# Reshaping a nanobody against a KTSC domain-containing protein

Our target was a KTSC domain-containing protein: MDRTAVRSREIALIGYDENTRVLEVTFRRGGVYRFKNVPADMHHKLIHAESIGTFFSGEIKGRYDYEKIS

The starting nanobody, numbered sequentially rather than by an antibody scheme, was: QVQLQESGGGLVQPGGSLRLSCAASGFSLSVAYMSWVRQAPGEGREWVSSIRASGGSIFYAKSVKGRFTIARDNVKNTLYLLMDSLKSDDTAVYYCAKLSRIRGELEPSWGQGTQVTVSS

In silico complex, binder last:
Amino acid sequence: MDRTAVRSREIALIGYDENTRVLEVTFRRGGVYRFKNVPADMHHKLIHAESIGTFFSGEIKGRYDYEKIS
Amino acid sequence: QVQLQESGGGLVQPGGSLRLSCAASGFSLSVAYMSWVRQAPGEGREWVSSIRASGGSIFYAKSVKGRFTIARDNVKNTLYLLMDSLKSDDTAVYYCAKLSRIRGELEPSWGQGTQVTVSS
Repeated sequence: MDRTAVRSREIALIGYDENTRVLEVTFRRGGVYRFKNVPADMHHKLIHAESIGTFFSGEIKGRYDYEKIS
Repeated sequence: QVQLQESGGGLVQPGGSLRLSCAASGFSLSVAYMSWVRQAPGEGREWVSSIRASGGSIFYAKSVKGRFTIARDNVKNTLYLLMDSLKSDDTAVYYCAKLSRIRGELEPSWGQGTQVTVSS
């Protein structure tokens, strides 16, 4: 899974694996989370959002099962 | 300096077709990650389609898959969005975007937008 740095006050890196449908989010304050069963459309919407942090909080957080991996 | 200029919007009936153009300058489309994004009145921007650098993948939002086609002409340095079977829900300002790394961070550069209106 390739990880991309993004411009956001809260989020440092975003990775996505289209085959497993796992979205990985690395936060600037710490913590790496993997969100399960995230459609590819949602990943594209996230990286094109006007505010990546706002989009994540409104559209992804609380909508997908996840695990903290560090 | 990256510049993007969209054109080709207009008024069209449901079921109609349009071709949007995005003239690019300051970079080569052949090595760029390009997208179309749209914004309907009173709504946030909605991703429509992306095309990676030459030889890379093409992606479509579920709402437009099978109806829209993204294409690039590297000779004219122009990105296209071919829109068929247009619906009223497709009414929006359409923006061309270049996703690039600025100081290592992925950041879109936007054009001015072109209005597409689908009404009977």

Every structure and every effect on binding described here was predicted by computer, and none was measured.

## 1. F59Y

We begin in the binder's CDR2, where Phe59 rested against target His44 and was replaced by tyrosine. The variant was predicted to bind about as well as the start, which remained our working design. Tyr59 kept the same contact, although binder Arg45 lost its salt bridge to target Glu50. The aromatic ring probably did the work, with the hydroxyl adding little.

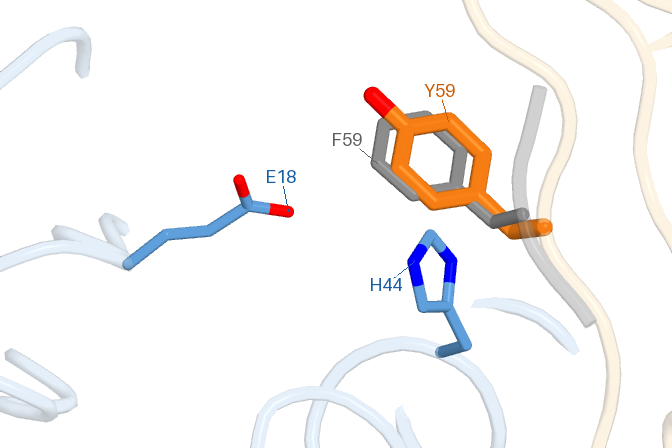
F59Y is shown near target Glu18 and His44, with the old side chain gray, the new one orange and the target's residues blue. Dashes in these pictures mark polar contacts in a single prediction; only those that persist from model to model count as bonds in the text.

## 2. P108R

Now to CDR3, where arginine replaced Pro108, a residue with no consistent target contact. By the model, this variant was far more likely to bind, and it became the working design.

Look at what Arg108 reached. It hydrogen-bonded to the backbone of target Ile47 and Ala49 and lay against target Ile52. Backbone carbonyls at the end of a helix are good partners for a guanidinium group, which plausibly explains much of the gain. Binder Gly104 also formed a main-chain hydrogen bond with target Ala5, while binder Glu105 gave up a salt bridge to target Arg28.

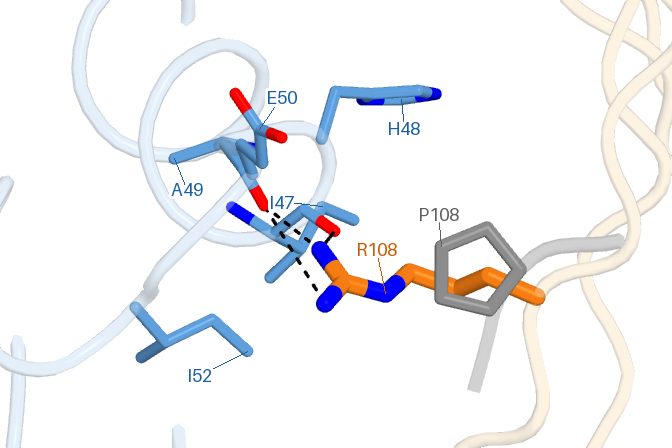
P108R is shown with target Ile47, His48, Ala49, Glu50 and Ile52.

## 3. S35N+S50L

Two serines changed together here. Ser35 in CDR1 sat against target His48 and hydrogen-bonded to it, while Ser50 in CDR2 only grazed it. The pair was computed to be strongly unfavorable and was dropped. The binder could no longer be placed reliably on the target. Larger side chains may have crowded the histidine, but we cannot apportion the blame.

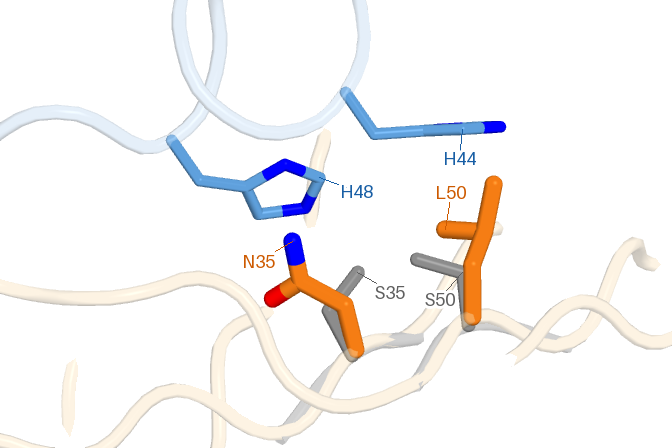
S35N+S50L is laid onto the earlier design's pose, beside target His44 and His48.

## 4. E105I

Back in CDR3, Glu105, which by now touched only target Ala5, became isoleucine. This variant was predicted to bind better and took over as the working design. Ile105 leaned on target Arg7, and its neighbor Leu106 gained contact with target Ile47. An arginine has a hydrocarbon stem as well as a charged tip, so a nonpolar residue may have suited this stretch better than a carboxylate lacking a salt bridge.

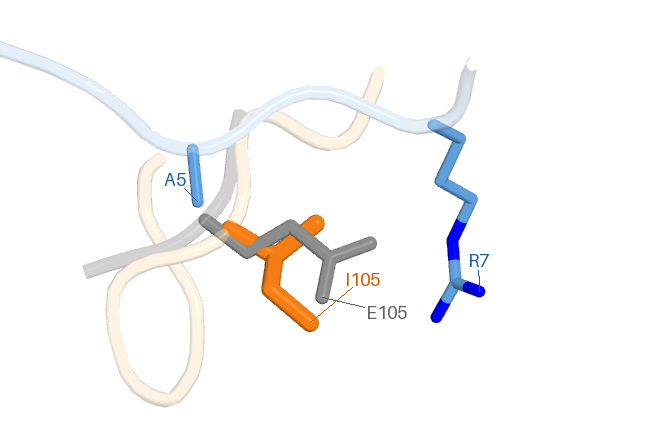
E105I is shown beside target Ala5 and Arg7.

## 5. I105V

Next, that isoleucine against target Arg7 was shortened by one carbon to valine. The computed effect was about neutral, so Ile105 stayed. Val105 touched target Ala5 instead, suggesting that this position had more than one acceptable way to meet the target's loop.

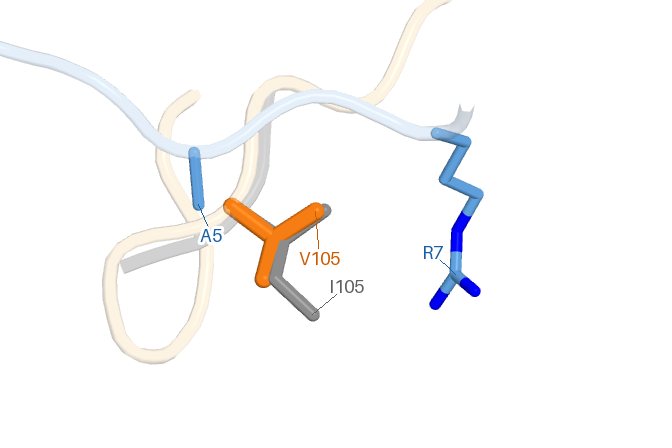
I105V is shown beside target Ala5 and Arg7.

## 6. A32W

In CDR1, Ala32 made no lasting contact with the target, and here it became tryptophan. The model made this variant less likely to bind, and it was set aside. Trp32 found no steady partner either, while binder Tyr33 and Trp110 gained contact with target His48. Those contacts do not explain the decline.

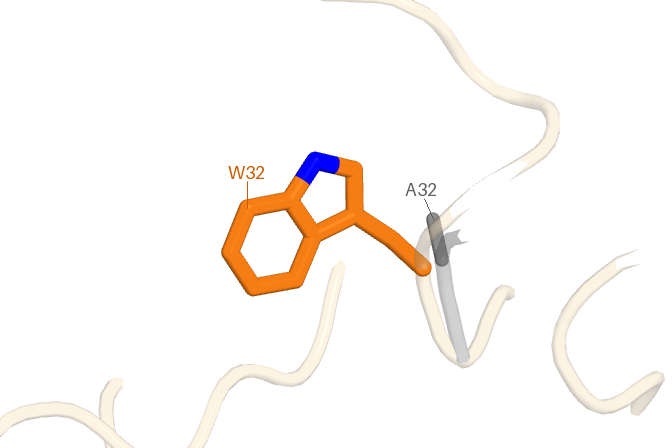
A32W is shown with no target residue close enough to be drawn.

## 7. L106Y+R108M

This variant changed two CDR3 residues. Leu106 shared a main-chain hydrogen bond with target Ala5 and nestled against target Val6 and Ile47. Arg108 bonded to the backbone of target Ile47 and Ala49 and touched target Ile52. Predicted binding was far worse, and neither substitution was kept. No trustworthy arrangement of the complex emerged. Methionine cannot donate arginine's hydrogen bonds, and tyrosine may have been too bulky, so either could have contributed.

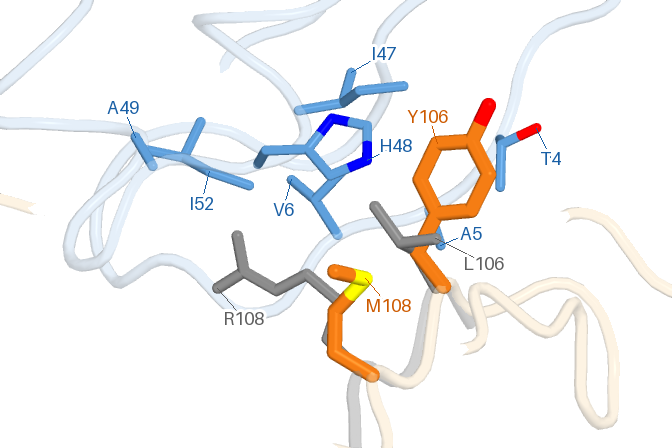
L106Y+R108M is shown among target residues including Ala5, Val6, Ile47, Ala49 and Ile52.

## 8. S35T

Consider a single added methyl group. Threonine replaced binder Ser35, which touched and hydrogen-bonded to target His48. The substitution was computed to be highly unfavorable, and serine stayed. Yet Thr35 made both of the same contacts, so these offer no explanation. Perhaps the space beside the histidine was too tight for anything larger than serine, a reading that also fits the earlier variant carrying Asn35.

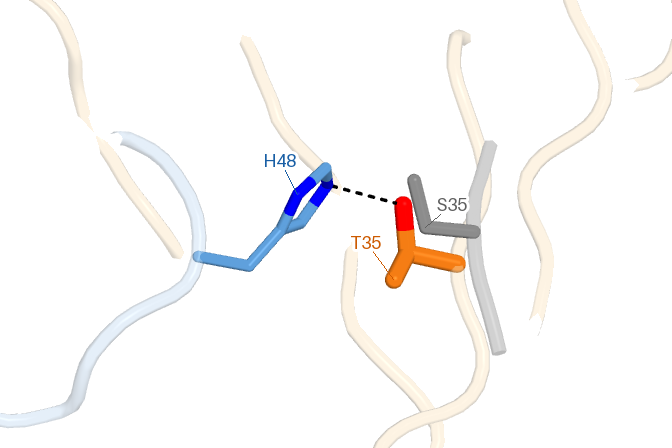
S35T is shown next to target His48.

## 9. R108L

Here leucine took the place of binder Arg108, the partner of target Ile52 and of the backbone at target Ile47 and Ala49. The variant was predicted to bind worse and went no further. Leu108 touched target His48 but could not supply the hydrogen bonds. Two more disappeared, from binder Gly104 to target Ala5 and from binder Lys62 to target Asp41. Nonpolar contact alone apparently could not stand in for arginine.

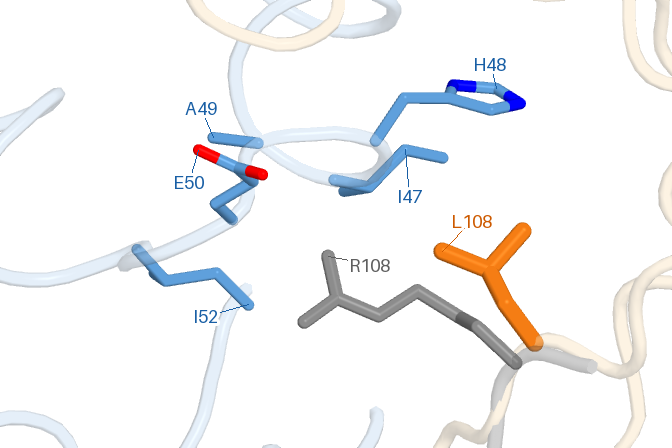
R108L is shown with target Ile47, His48, Ala49, Glu50 and Ile52.

## 10. L106I

Binder Leu106, bonded through its main chain to target Ala5 and seated against target Val6 and Ile47, was exchanged for its isomer. By the model, binding became much less likely, so leucine was retained. Ile106 kept the hydrogen bond but touched target Thr4 in place of Val6 and Ile47, and binder Ile105 moved from target Arg7 to Val6. Branching closer to the backbone probably kept the side chain from spanning the target's loop and helix.

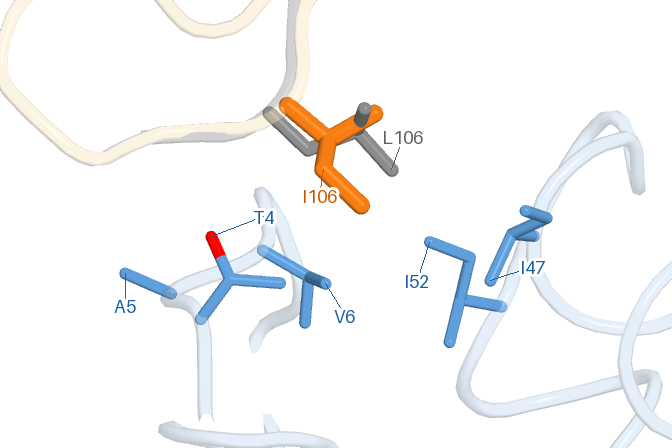
L106I is shown with target Thr4, Ala5, Val6, Ile47 and Ile52.

## 11. S50N+I105Y

This pair altered Ser50 in CDR2, which brushed target His48, and Ile105 in CDR3, which lay along target Arg7. Predicted binding was essentially unchanged, and the working design stood. Asn50 lightly touched target His44 and His48, while Tyr105 spread across target Ala5, Val6 and Arg7. Both positions seemed to tolerate these residues, though opposing effects could have cancelled.

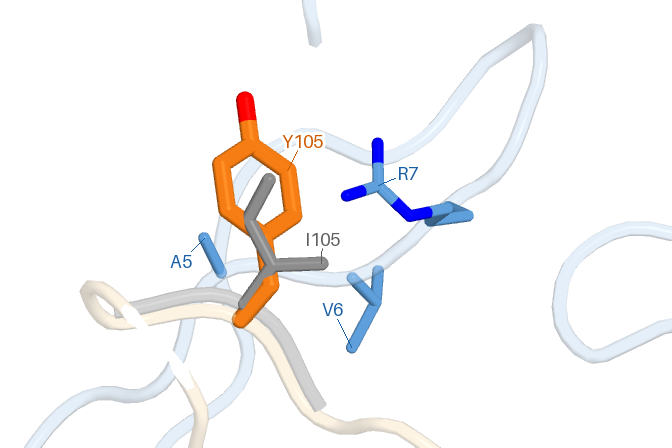
I105Y is shown beside target Ala5, Val6 and Arg7.

## 12. G104A+R108E

In CDR3, alanine replaced Gly104, the main-chain partner of target Ala5, and glutamate replaced Arg108, which held target Ile47, Ala49 and Ile52. Together they were computed to be very unfavorable and were discarded. The model found no dependable placement for the binder. A carboxylate would be a poor match for backbone carbonyls, and alanine may have strained the loop, but the two effects were not separated.

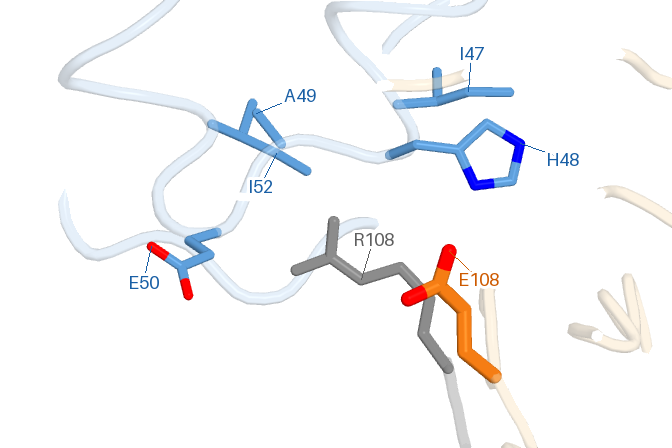
R108E is shown with target Ile47, His48, Ala49, Glu50 and Ile52.

## 13. L29S+R101K

Leu29 in CDR1, with no regular target contact, became serine. Arg101 in CDR3, which formed a salt bridge with target Asp2 and both touched and hydrogen-bonded to target Thr4, became lysine. The model rated this variant more likely to bind, and both substitutions entered the working design.

Lys101 kept the salt bridge and the packing, but its hydrogen bond went to the backbone of target Arg3. Binder Tyr33 settled against target His44 and Ile47, and binder Ser50 bonded to target His44, while binder Lys62 lost its bond to target Asp41. Lysine may have allowed a better overall fit, although an indirect effect of Ser29 is also possible.

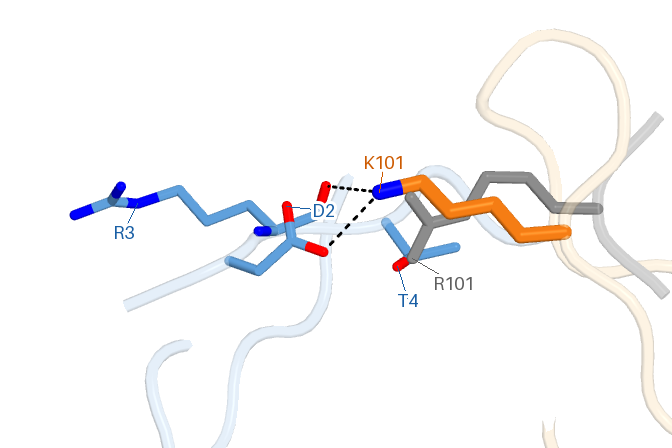
R101K is shown with target Asp2, Arg3 and Thr4.

## 14. R108S

We return to binder Arg108, still engaging target Ile47, Ala49 and Ile52, and this time changed to serine. The result was predicted to bind worse, so arginine stayed. Ser108 made no stable contact, presumably because it was too short. Binder Lys101 and Gly104 also lost their hydrogen bonds to the target's backbone, suggesting that arginine helped seat the rest of CDR3.

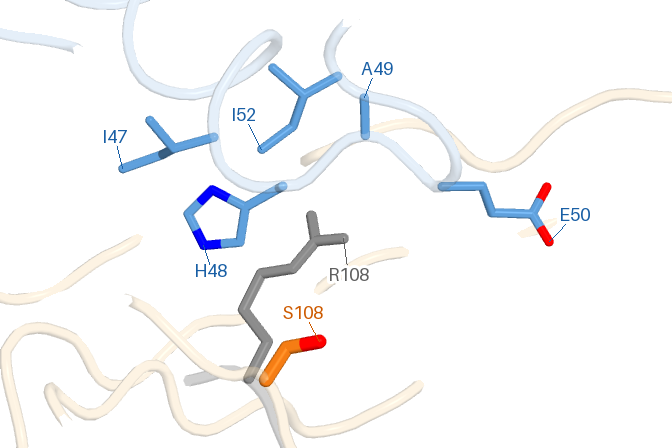
R108S is shown with target Ile47, His48, Ala49, Glu50 and Ile52.

## 15. L99P

Near the start of CDR3, Leu99 pressed against target Ile47 and His48 and was replaced by proline. This variant was far less likely to bind, by the model, and was not carried forward. The complex was too uncertain for us to read its contacts. Proline has less reach and no backbone NH, so it may have both removed packing and distorted the base of the loop.

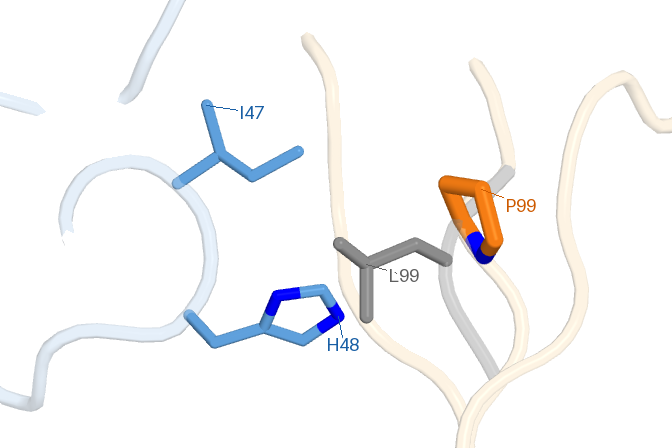
L99P is shown beside target Ile47 and His48.

## 16. R108G

Glycine removed the whole side chain with which binder Arg108 met target Ile47, Ala49 and Ile52. The computed effect was strongly unfavorable, and the working design was unchanged. Gly108 had no persistent contact and the binder shifted, its framework residues Val37 and Trp47 parting from target His48 and Lys45, respectively. Extra loop flexibility may explain why glycine cost more than serine or leucine.

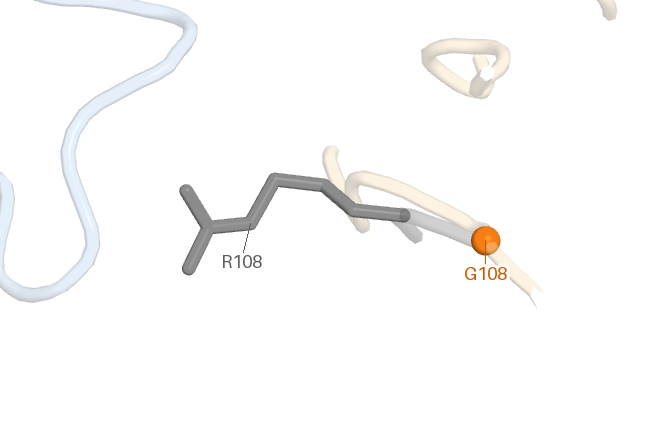
R108G is shown with the old binder laid onto the new pose and no target residue close enough to be drawn.

## 17. L99W+G104M

Two CDR3 residues grew here: Leu99, which lay against target Ile47 and His48, and Gly104, which bonded to the main chain of target Ala5. The variant was predicted to bind much worse and was left behind. Trp99 kept both contacts, reached target Thr4 and hydrogen-bonded to target His48. Met104, however, only skimmed target Arg3 and lost the main-chain bond, and binder Lys101 lost its hydrogen bond too. Bulk at either position may have displaced the loop.

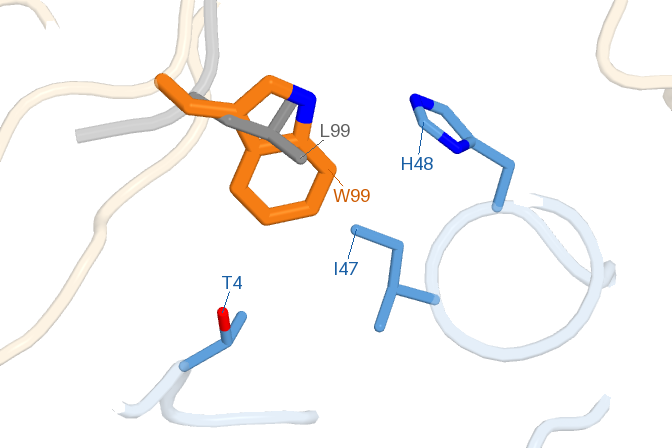
L99W is shown near target Thr4, Ile47 and His48, with the old binder laid onto the new pose.

## What this target wants from a binder

The best design overall was variant 13, carrying L29S+R101K+E105I+P108R, and it was predicted to bind far better than the start, with a confidently modelled interface.

Its sequence was: QVQLQESGGGLVQPGGSLRLSCAASGFSSSVAYMSWVRQAPGEGREWVSSIRASGGSIFYAKSVKGRFTIARDNVKNTLYLLMDSLKSDDTAVYYCAKLSKIRGILERSWGQGTQVTVSS

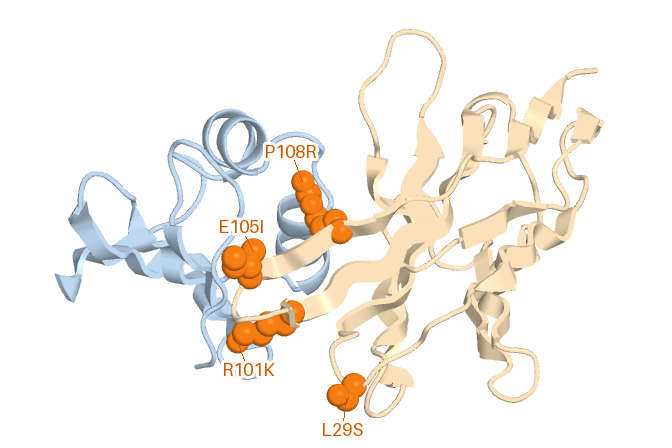
The whole final complex is shown with the target pale blue, the binder pale orange and the side chains that differ from the start as orange spheres.

So what should we take away? The predictions most clearly favored arginine at binder position 108, long enough to donate hydrogen bonds to the backbone of target Ile47 and Ala49. Around target His48, they favored the binder's small Ser35, accompanied by nonpolar Val37, Trp47, Leu99 and Trp110.

Along the target's N-terminal loop, the preferred design used binder Gly104 and Leu106 for main-chain pairing, with that leucine also bridging target Val6 and Ile47. Binder Lys101 and Glu107 matched the charges of target Asp2 and Arg7. There was more freedom at binder position 105, where isoleucine or valine served, and at 59, where phenylalanine or tyrosine did.

The predictions argued against replacing the binder's Arg108, against beta-branching at its positions 35 and 106, and against proline at 99 or tryptophan at 32. Enlarging binder Gly104 also looked risky, although it was only tried alongside other substitutions.